This site on the ribosomal-protein-alanine acetyltransferase of Candidatus Avacidaminococcus intestinavium poses a mixed chemical problem. Tryptophans and isoleucines lie among acidic and basic side chains, so a binder must cover greasy surface while accommodating nearby charges. All structures here are computed, and each change in binding is a model's estimate rather than a measurement.

Target: MGKTAKEGIATRELSASDLKVVQAIGQESFHDSWAVESWLAELNSSITKYIVLEQEGIIKGFAGFWLIAGEAQVTRVAVAKDERGKGLGKMLTEALVAAAWKEGAEAVTLEVRKSNLTAQTVYAKTGFTVSGVRPNYYEDNREDAIIMWLYR

Starting nanobody: DVQLVESGGGLVQPGGSLRLSCAASGRTSSIKAMGWFRQAPGKAREFVVAITWRGGTLDAVSLEGRFTISRDNAKNTVYLQINSLRPEDTAVYYCASRTSNLPLYLVLTGGYSYWGQGTLVTVSS

Predicted starting complex, target first:
Amino acid sequence: MGKTAKEGIATRELSASDLKVVQAIGQESFHDSWAVESWLAELNSSITKYIVLEQEGIIKGFAGFWLIAGEAQVTRVAVAKDERGKGLGKMLTEALVAAAWKEGAEAVTLEVRKSNLTAQTVYAKTGFTVSGVRPNYYEDNREDAIIMWLYR
Amino acid sequence: DVQLVESGGGLVQPGGSLRLSCAASGRTSSIKAMGWFRQAPGKAREFVVAITWRGGTLDAVSLEGRFTISRDNAKNTVYLQINSLRPEDTAVYYCASRTSNLPLYLVLTGGYSYWGQGTLVTVSS
Repeated sequence: MGKTAKEGIATRELSASDLKVVQAIGQESFHDSWAVESWLAELNSSITKYIVLEQEGIIKGFAGFWLIAGEAQVTRVAVAKDERGKGLGKMLTEALVAAAWKEGAEAVTLEVRKSNLTAQTVYAKTGFTVSGVRPNYYEDNREDAIIMWLYR
Repeated sequence: DVQLVESGGGLVQPGGSLRLSCAASGRTSSIKAMGWFRQAPGKAREFVVAITWRGGTLDAVSLEGRFTISRDNAKNTVYLQINSLRPEDTAVYYCASRTSNLPLYLVLTGGYSYWGQGTLVTVSS
């Protein structure tokens, strides 16, 4: 059975010591993994915020955004491949939104593949609404992106 | 699959203003952000400003807000407004576009997919 949302789950700021695990999760999740130098610059920027989700001290996912003009523009949301389907994506998204509000964002925005109905459902249940479509957005298969917004 | 053409460079006096244009063509629906870089003689290319598909902008702090980017979606064109020009702004200005999420390091150091040919801005009295 999948893990319950209550069991030893916490979120916290992503730090440089997390990067080996974060890179491994990113390599499972995205075609273009970020090098350590890119991560270090990302963590040292005043406009960025990144969090990890831990369960019993083990990192299971990460997410982050750029805060630009009062908008938290989500860069990545990822859950470890072997931990998907257990409700962690929703918890991570909720924590990311809470972090955005804490940083003073007035809105959170993201894009998601048209075919990724699971993620779209998670975002909708978190309060995001569809605001538009960018046709042929993704380079790998020319899939449309669904643009979603959440306002404070 | 994206072509970028800059225009608007020229000779200008210190304290003046100039507007550069960058027209995009080809698969423009895939563009996630566009930005401006510049390269002065004998110097490394540096980030100036970028604008995302949603209109949010990111400026180089060292340029003190004198550089403003804007976008005209109907013309697939971005503009760079340069105010209070100084001799050190003399450079070739390049437009660039990206179609993917890049970490901030690559956004600031020019990891963009497509580049224009550049347009020369010369500031001299």

Numbering runs sequentially along each chain rather than by an antibody scheme. Mutations are always in the binder, and the template is the best design so far.

## Round 1

Grafting Ala33Leu + Thr99Val + Pro103Asp onto the starting nanobody greatly improves its predicted grip. Leu33 in CDR1 reaches target Trp66, which alanine did not steadily touch. In CDR3, Val99 stays against target Glu139 without threonine's hydrogen bond, while Asp103 adds hydrogen bonds to target Trp34 and Ser38, despite the nearby negative charge of Glu42. No mutation can be credited alone, and all three enter the template.

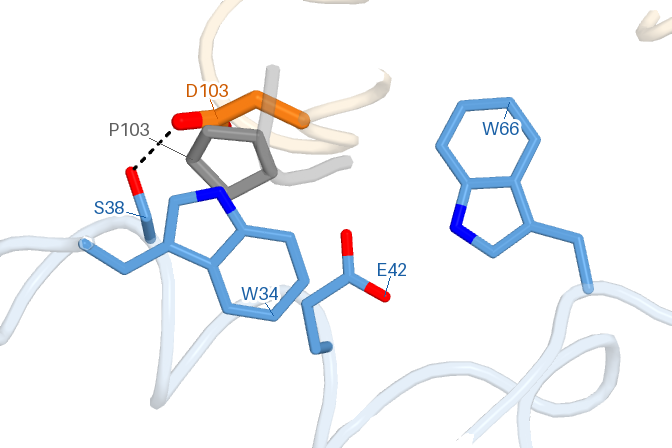
Pro103Asp beside target Trp34, Ser38, Glu42 and Trp66, with the old side chain gray, the new one orange and target residues blue. Only one of the repeated predictions is pictured each time, with dashes for its possible hydrogen bonds; a bond that most other predictions lack is treated as absent in the text.

## Round 2

My guess is that Leu58Phe leaves predicted binding about the same. Both side chains rest against target Trp66 and Ile68 from CDR2, so leucine apparently covers this hydrophobic patch well enough. It stays.

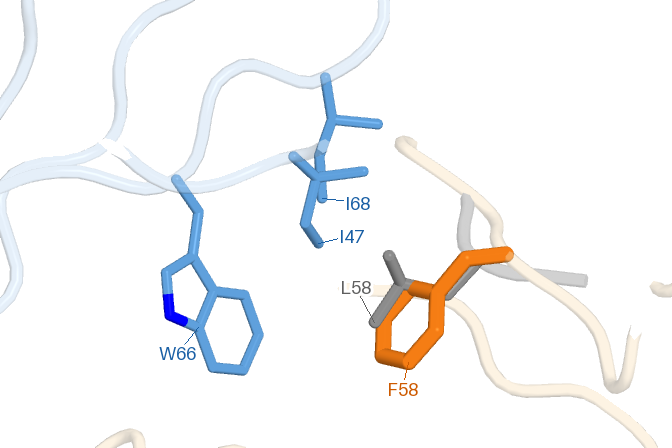
Leu58Phe with target Ile47, Trp66 and Ile68.

## Round 3

It seems that Leu102Ala is unfavorable to modelled binding. Leucine in CDR3 lies against target Trp66 and Thr75, whereas alanine only grazes Trp34 and Trp66. The lost nonpolar coverage probably explains the cost, and leucine is kept.

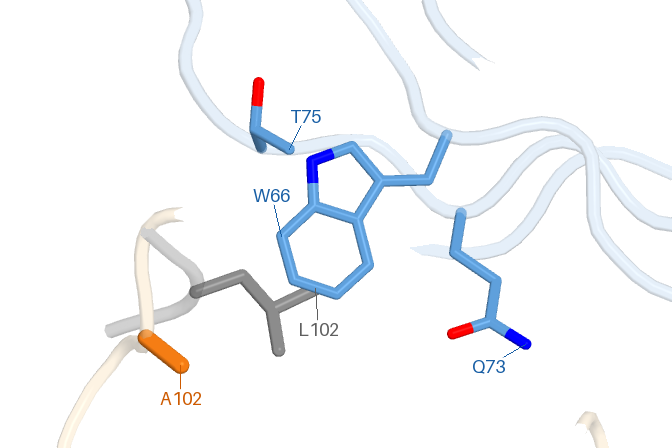
Leu102Ala with target Trp66, Gln73 and Thr75.

## Round 4

Adding Ile31Tyr + Trp53Phe + Val99Tyr loosens the template's predicted grip. Tyr31 preserves the backbone hydrogen bond to target Arg134, and Tyr99 gains a hydrogen bond to target Glu139. The smaller ring of Phe53 in CDR2 still meets target Arg134 but loses Ile147, and binder Asp1 loses its salt bridge to target Arg142. The blame cannot be divided, and all three are dropped.

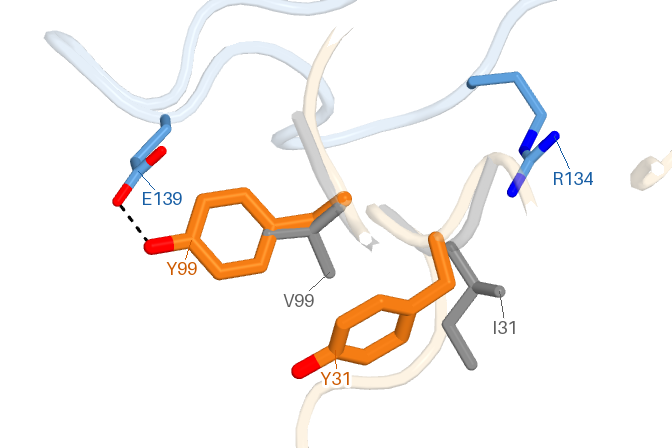
Val99Tyr and Ile31Tyr with target Arg134 and Glu139.

## Round 5

I read Tyr105Phe as making little difference to computed binding. Either CDR3 ring leans on the target's helical Glu37 and Ser38, suggesting that the hydroxyl contributes little. Tyrosine remains.

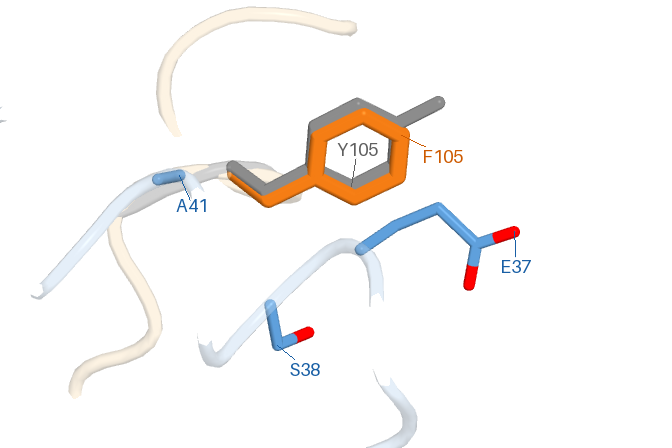
Tyr105Phe with target Glu37, Ser38 and Ala41.

## Round 6

Arg27Asp + Ser30Asp + Asp103Val appears highly unfavorable to predicted binding. In the template's CDR1, Arg27 hydrogen-bonds to the backbone of target Asn136 and Ser30 touches target Tyr137, while Asp103 in CDR3 bonds to target Trp34 and Ser38. The variant cannot be placed reliably, so its contacts are unknown. New acids near target Glu139 might hurt, as might valine's inability to form side-chain hydrogen bonds. The template stands.

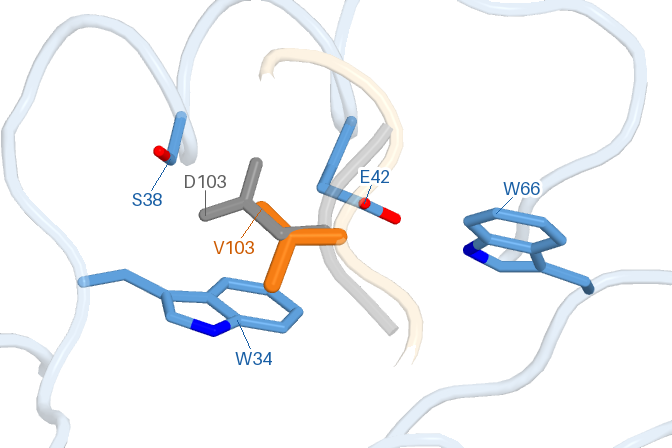
Asp103Val with target Trp34, Ser38, Glu42 and Trp66.

## Round 7

Grafting Ser100Leu onto the template leaves its expected grip essentially unchanged. Serine in CDR3 only brushes target Asp32 and Glu139, while leucine settles against Glu139. A greasy side chain probably earns little beside a carboxylate, and serine stays.

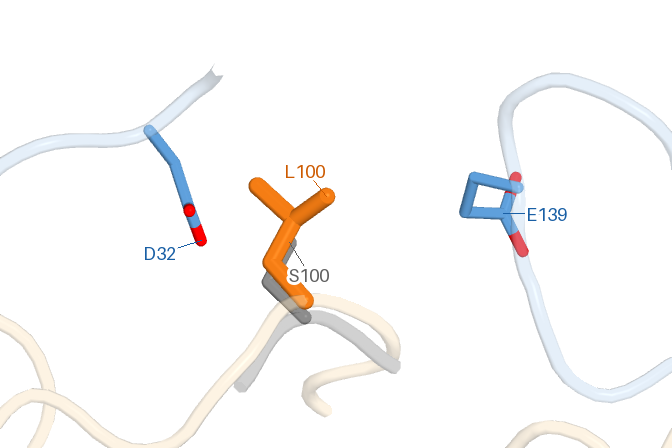
Ser100Leu with target Asp32 and Glu139.

## Round 8

My guess is that Leu104Pro sharply weakens predicted binding. Leucine in CDR3 touches target Trp66 and hydrogen-bonds through its backbone to target Glu42. Proline lacks an amide hydrogen and restricts the loop's shape, either of which could disrupt this arrangement, though no dependable model of the complex emerges to check. Leucine stays.

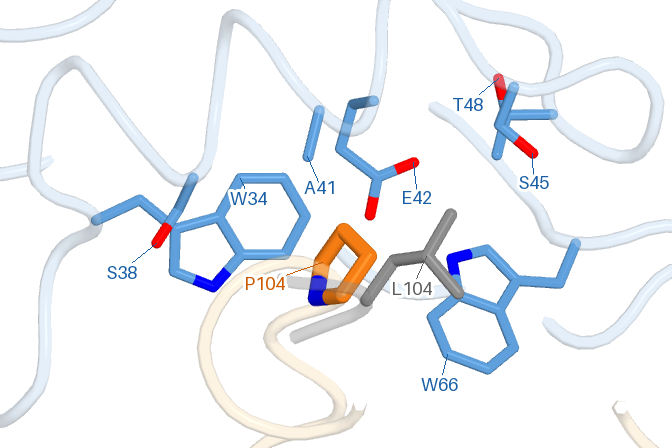
Leu104Pro with target Trp34, Ser38, Ala41, Glu42, Ser45, Thr48 and Trp66.

## Round 9

It seems that Arg54Glu is inconsequential for modelled binding. Arginine in CDR2 rests on target Trp149; glutamate touches Gln73, Thr109 and Trp149 but approaches the similarly charged Glu111. Tolerance of a charge reversal suggests that charge is not the main requirement here. The template keeps arginine.

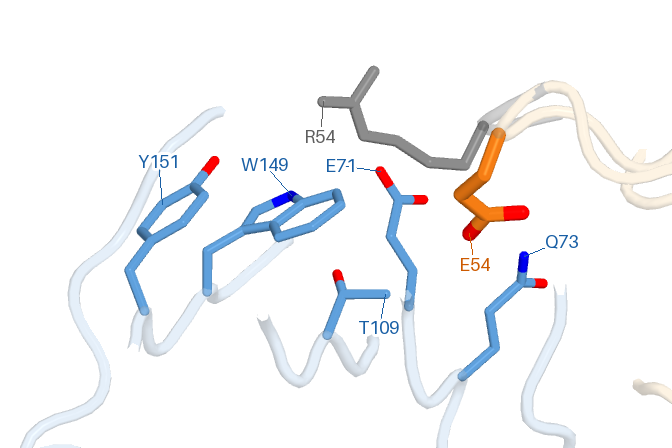
Arg54Glu with target Glu71, Gln73, Thr109, Trp149 and Tyr151.

## Round 10

Placing Leu102Tyr in the template hardly alters its predicted grip. Tyrosine keeps the contact with target Trp66, gives up Thr75 and adds a backbone hydrogen bond to Trp34. Together with the alanine result, this suggests that the position needs bulk but accepts different shapes. Leucine is retained.

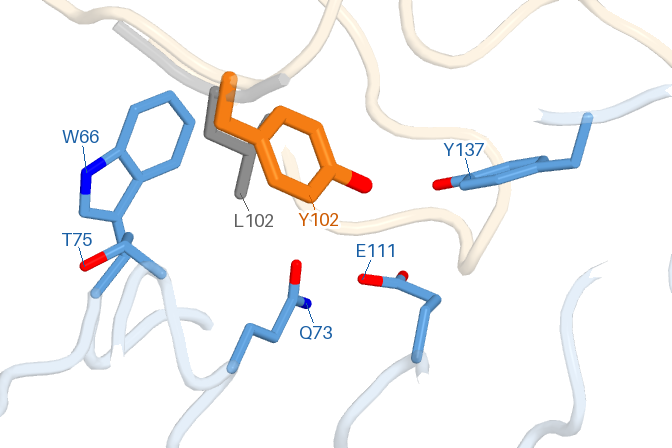
Leu102Tyr with target Trp66, Gln73, Thr75, Glu111 and Tyr137.

## Round 11

My reading is that Leu104Ile weakens computed binding. Isoleucine preserves the backbone bond to target Glu42 and the contact with Trp66, and also reaches Ala41, Ile47 and Thr48. These contacts do not explain the loss; branching next to the backbone may strain the loop. Leucine stays.

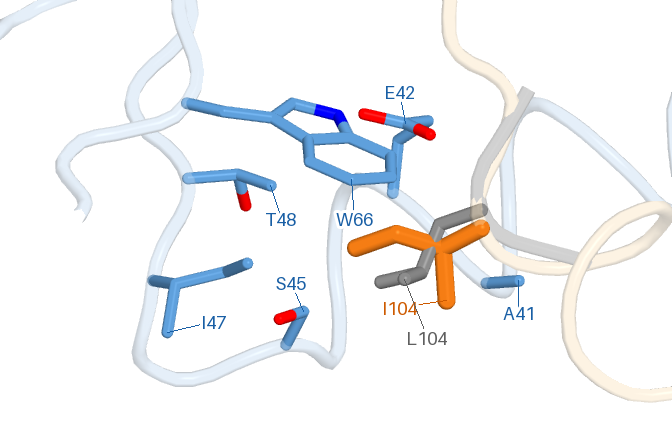
Leu104Ile with target Ala41, Glu42, Ser45, Ile47, Thr48 and Trp66.

## Round 12

Asp103Trp looks favorable to predicted binding. Aspartate's hydrogen bonds to target Trp34 and Ser38 give way to an indole that spreads across Trp34, Ser38, Trp39, Glu42 and Arg76, with a hydrogen bond to the target's Ser33 backbone. Filling this partly aromatic surface and removing a negative charge beside Glu42 probably both help. Trp103 joins the template.

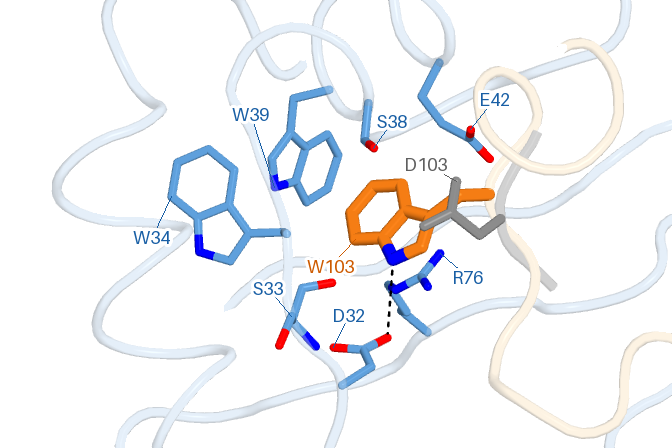
Asp103Trp with target Asp32, Ser33, Trp34, Ser38, Trp39, Glu42 and Arg76.

## Round 13

Grafting Arg27Tyr + Leu58Thr + Leu104Arg onto the template greatly loosens its modelled grip. The nanobody shifts position. Tyr27 keeps a hydrogen bond to the backbone of target Asn136 but loses the one to Tyr137. Thr58 retains only target Ile68, and Arg104 abandons target Glu42 and Trp66 for a backbone bond to Asn116. Losing both leucines from Trp66 is a plausible cause, although no mutation is isolated. None is kept.

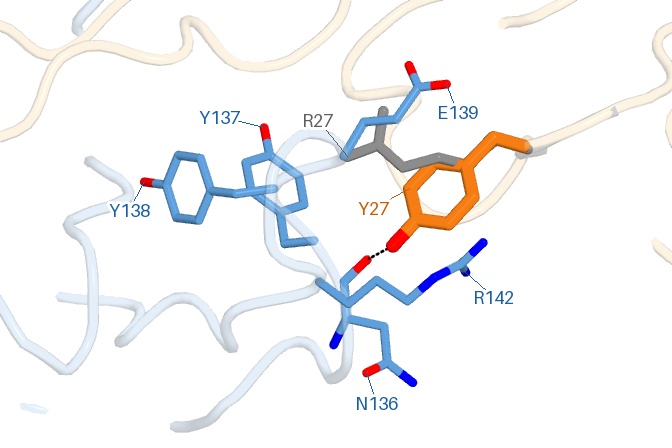
Arg27Tyr with target Asn136, Tyr137, Tyr138, Glu139 and Arg142, the old binder overlaid on the new pose.

## Round 14

My guess is that Ser29Asp weakens predicted binding. Both CDR1 residues bond through their backbone to target Arg134 and touch Pro135, but only serine hydrogen-bonds to the Pro135 backbone. That carbonyl needs a donor, which a hydroxyl supplies and a carboxylate cannot, probably explaining the loss. Serine stays.

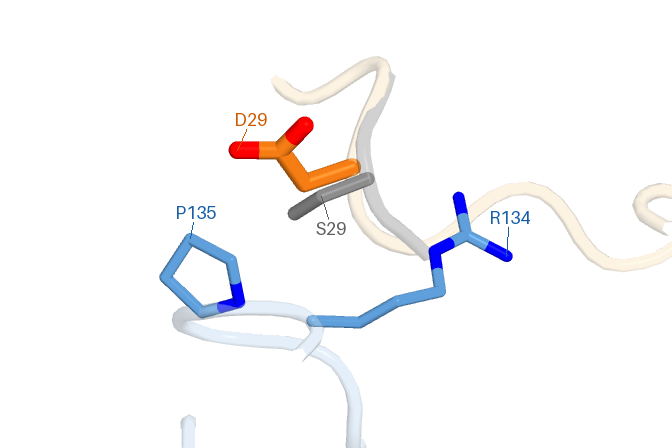
Ser29Asp with target Arg134 and Pro135.

## Round 15

It seems that Arg54Pro is favorable to computed binding. Proline keeps arginine's contacts with target Gln73, Thr109 and Trp149, though not its hydrogen bond to Thr109, and binder Thr52 now reaches target Trp66. The compact nonpolar ring may suit this strand surface while stiffening CDR2. Pro54 enters the template.

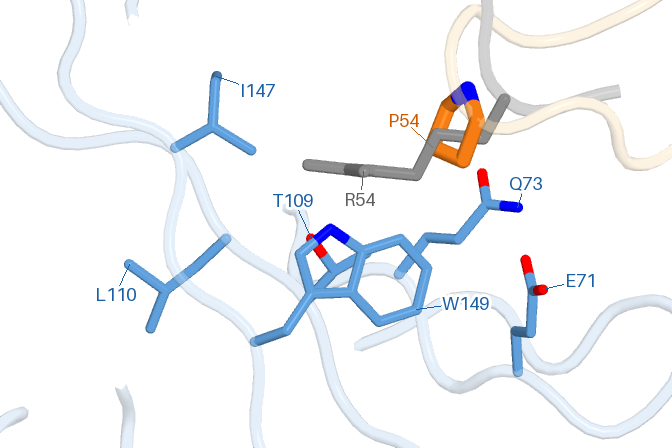
Arg54Pro with target Glu71, Gln73, Thr109, Leu110, Ile147 and Trp149.

## Round 16

Introducing Ser30Leu + Ser100Gly + Leu106Phe loosens the template's expected grip. Leu30 meets target Tyr137 as serine did, and Phe106, like leucine, only skims target Ser38. Gly100 loses the hydrogen bond that serine now makes to target Glu139, and binder Val99 also leaves that residue. A more flexible CDR3 could be responsible, but the effects are inseparable. All three are dropped.

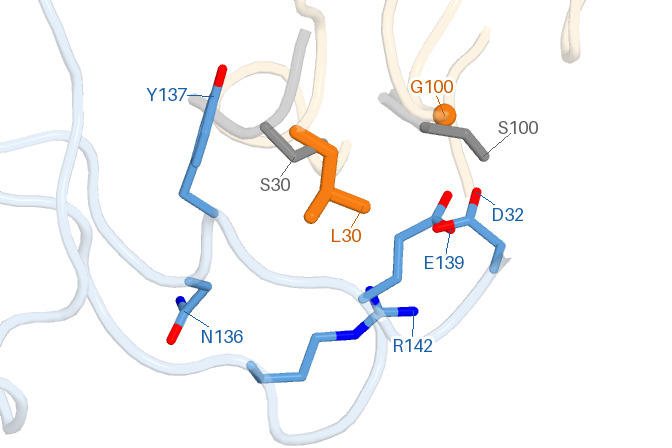
Ser30Leu and Ser100Gly with target Asp32, Asn136, Tyr137, Glu139 and Arg142.

## Round 17

I take Pro54Ser to weaken predicted binding severely. Serine hydrogen-bonds to target Glu71 and Gln73 but gives up the close fit against Gln73, Thr109 and Trp149. Arginine, glutamate and proline all offer methylene groups to Trp149, so covering that ring probably matters more than adding polar bonds. Proline stays.

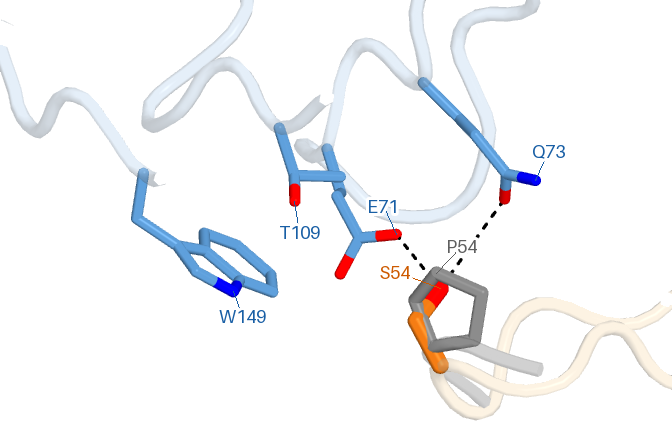
Pro54Ser with target Glu71, Gln73, Thr109 and Trp149.

## Round 18

Ser100Asn appears inconsequential for modelled binding. Asparagine loses serine's hydrogen bond to target Glu139, while binder Arg27 gains a salt bridge to that residue. The serine bond seems dispensable or readily compensated, and the template is unchanged.

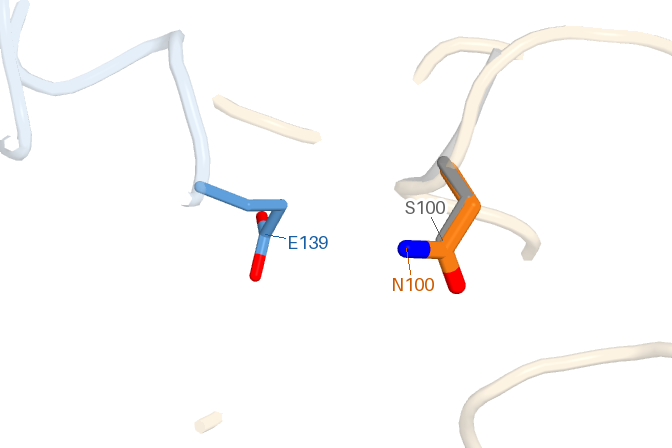
Ser100Asn with target Glu139.

## What this target wants

The best design is the template from round 15, carrying Ala33Leu + Arg54Pro + Thr99Val + Pro103Trp relative to the start. Its interface is modelled confidently, and its predicted binding is far better than the starting nanobody's.

Final nanobody: DVQLVESGGGLVQPGGSLRLSCAASGRTSSIKLMGWFRQAPGKAREFVVAITWPGGTLDAVSLEGRFTISRDNAKNTVYLQINSLRPEDTAVYYCASRVSNLWLYLVLTGGYSYWGQGTLVTVSS

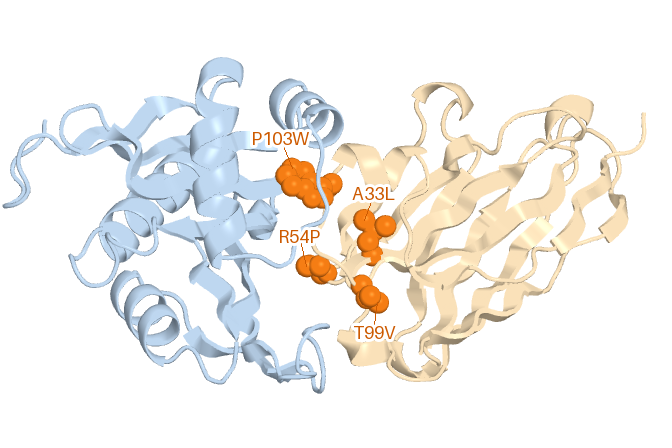
The whole final complex, with the target pale blue, the binder pale orange and side chains that differ from the start as orange spheres.

The predictions favor a hydrophobic CDR3 core: tryptophan at binder position 103 against target Trp34 and Trp39, with a bulky residue at 102 and leucine at 104 on target Trp66. In CDR2, they favor proline at 54 over target Trp149, alongside Trp53 on target Arg134 and Ile147. CDR1 holds the target's Arg134 to Asn136 stretch through hydrogen bonds, with serine preferred to aspartate at 29. Binder positions 58 and 105 accept phenylalanine, and 100 accepts leucine or asparagine, without predicted gain.

The models argue against shrinking 102 to alanine, putting serine at 54, or replacing Leu104 with proline or even isoleucine. Overall, they favor well-fitted cover for the target's tryptophans and intact backbone hydrogen bonds over simply adding contacts.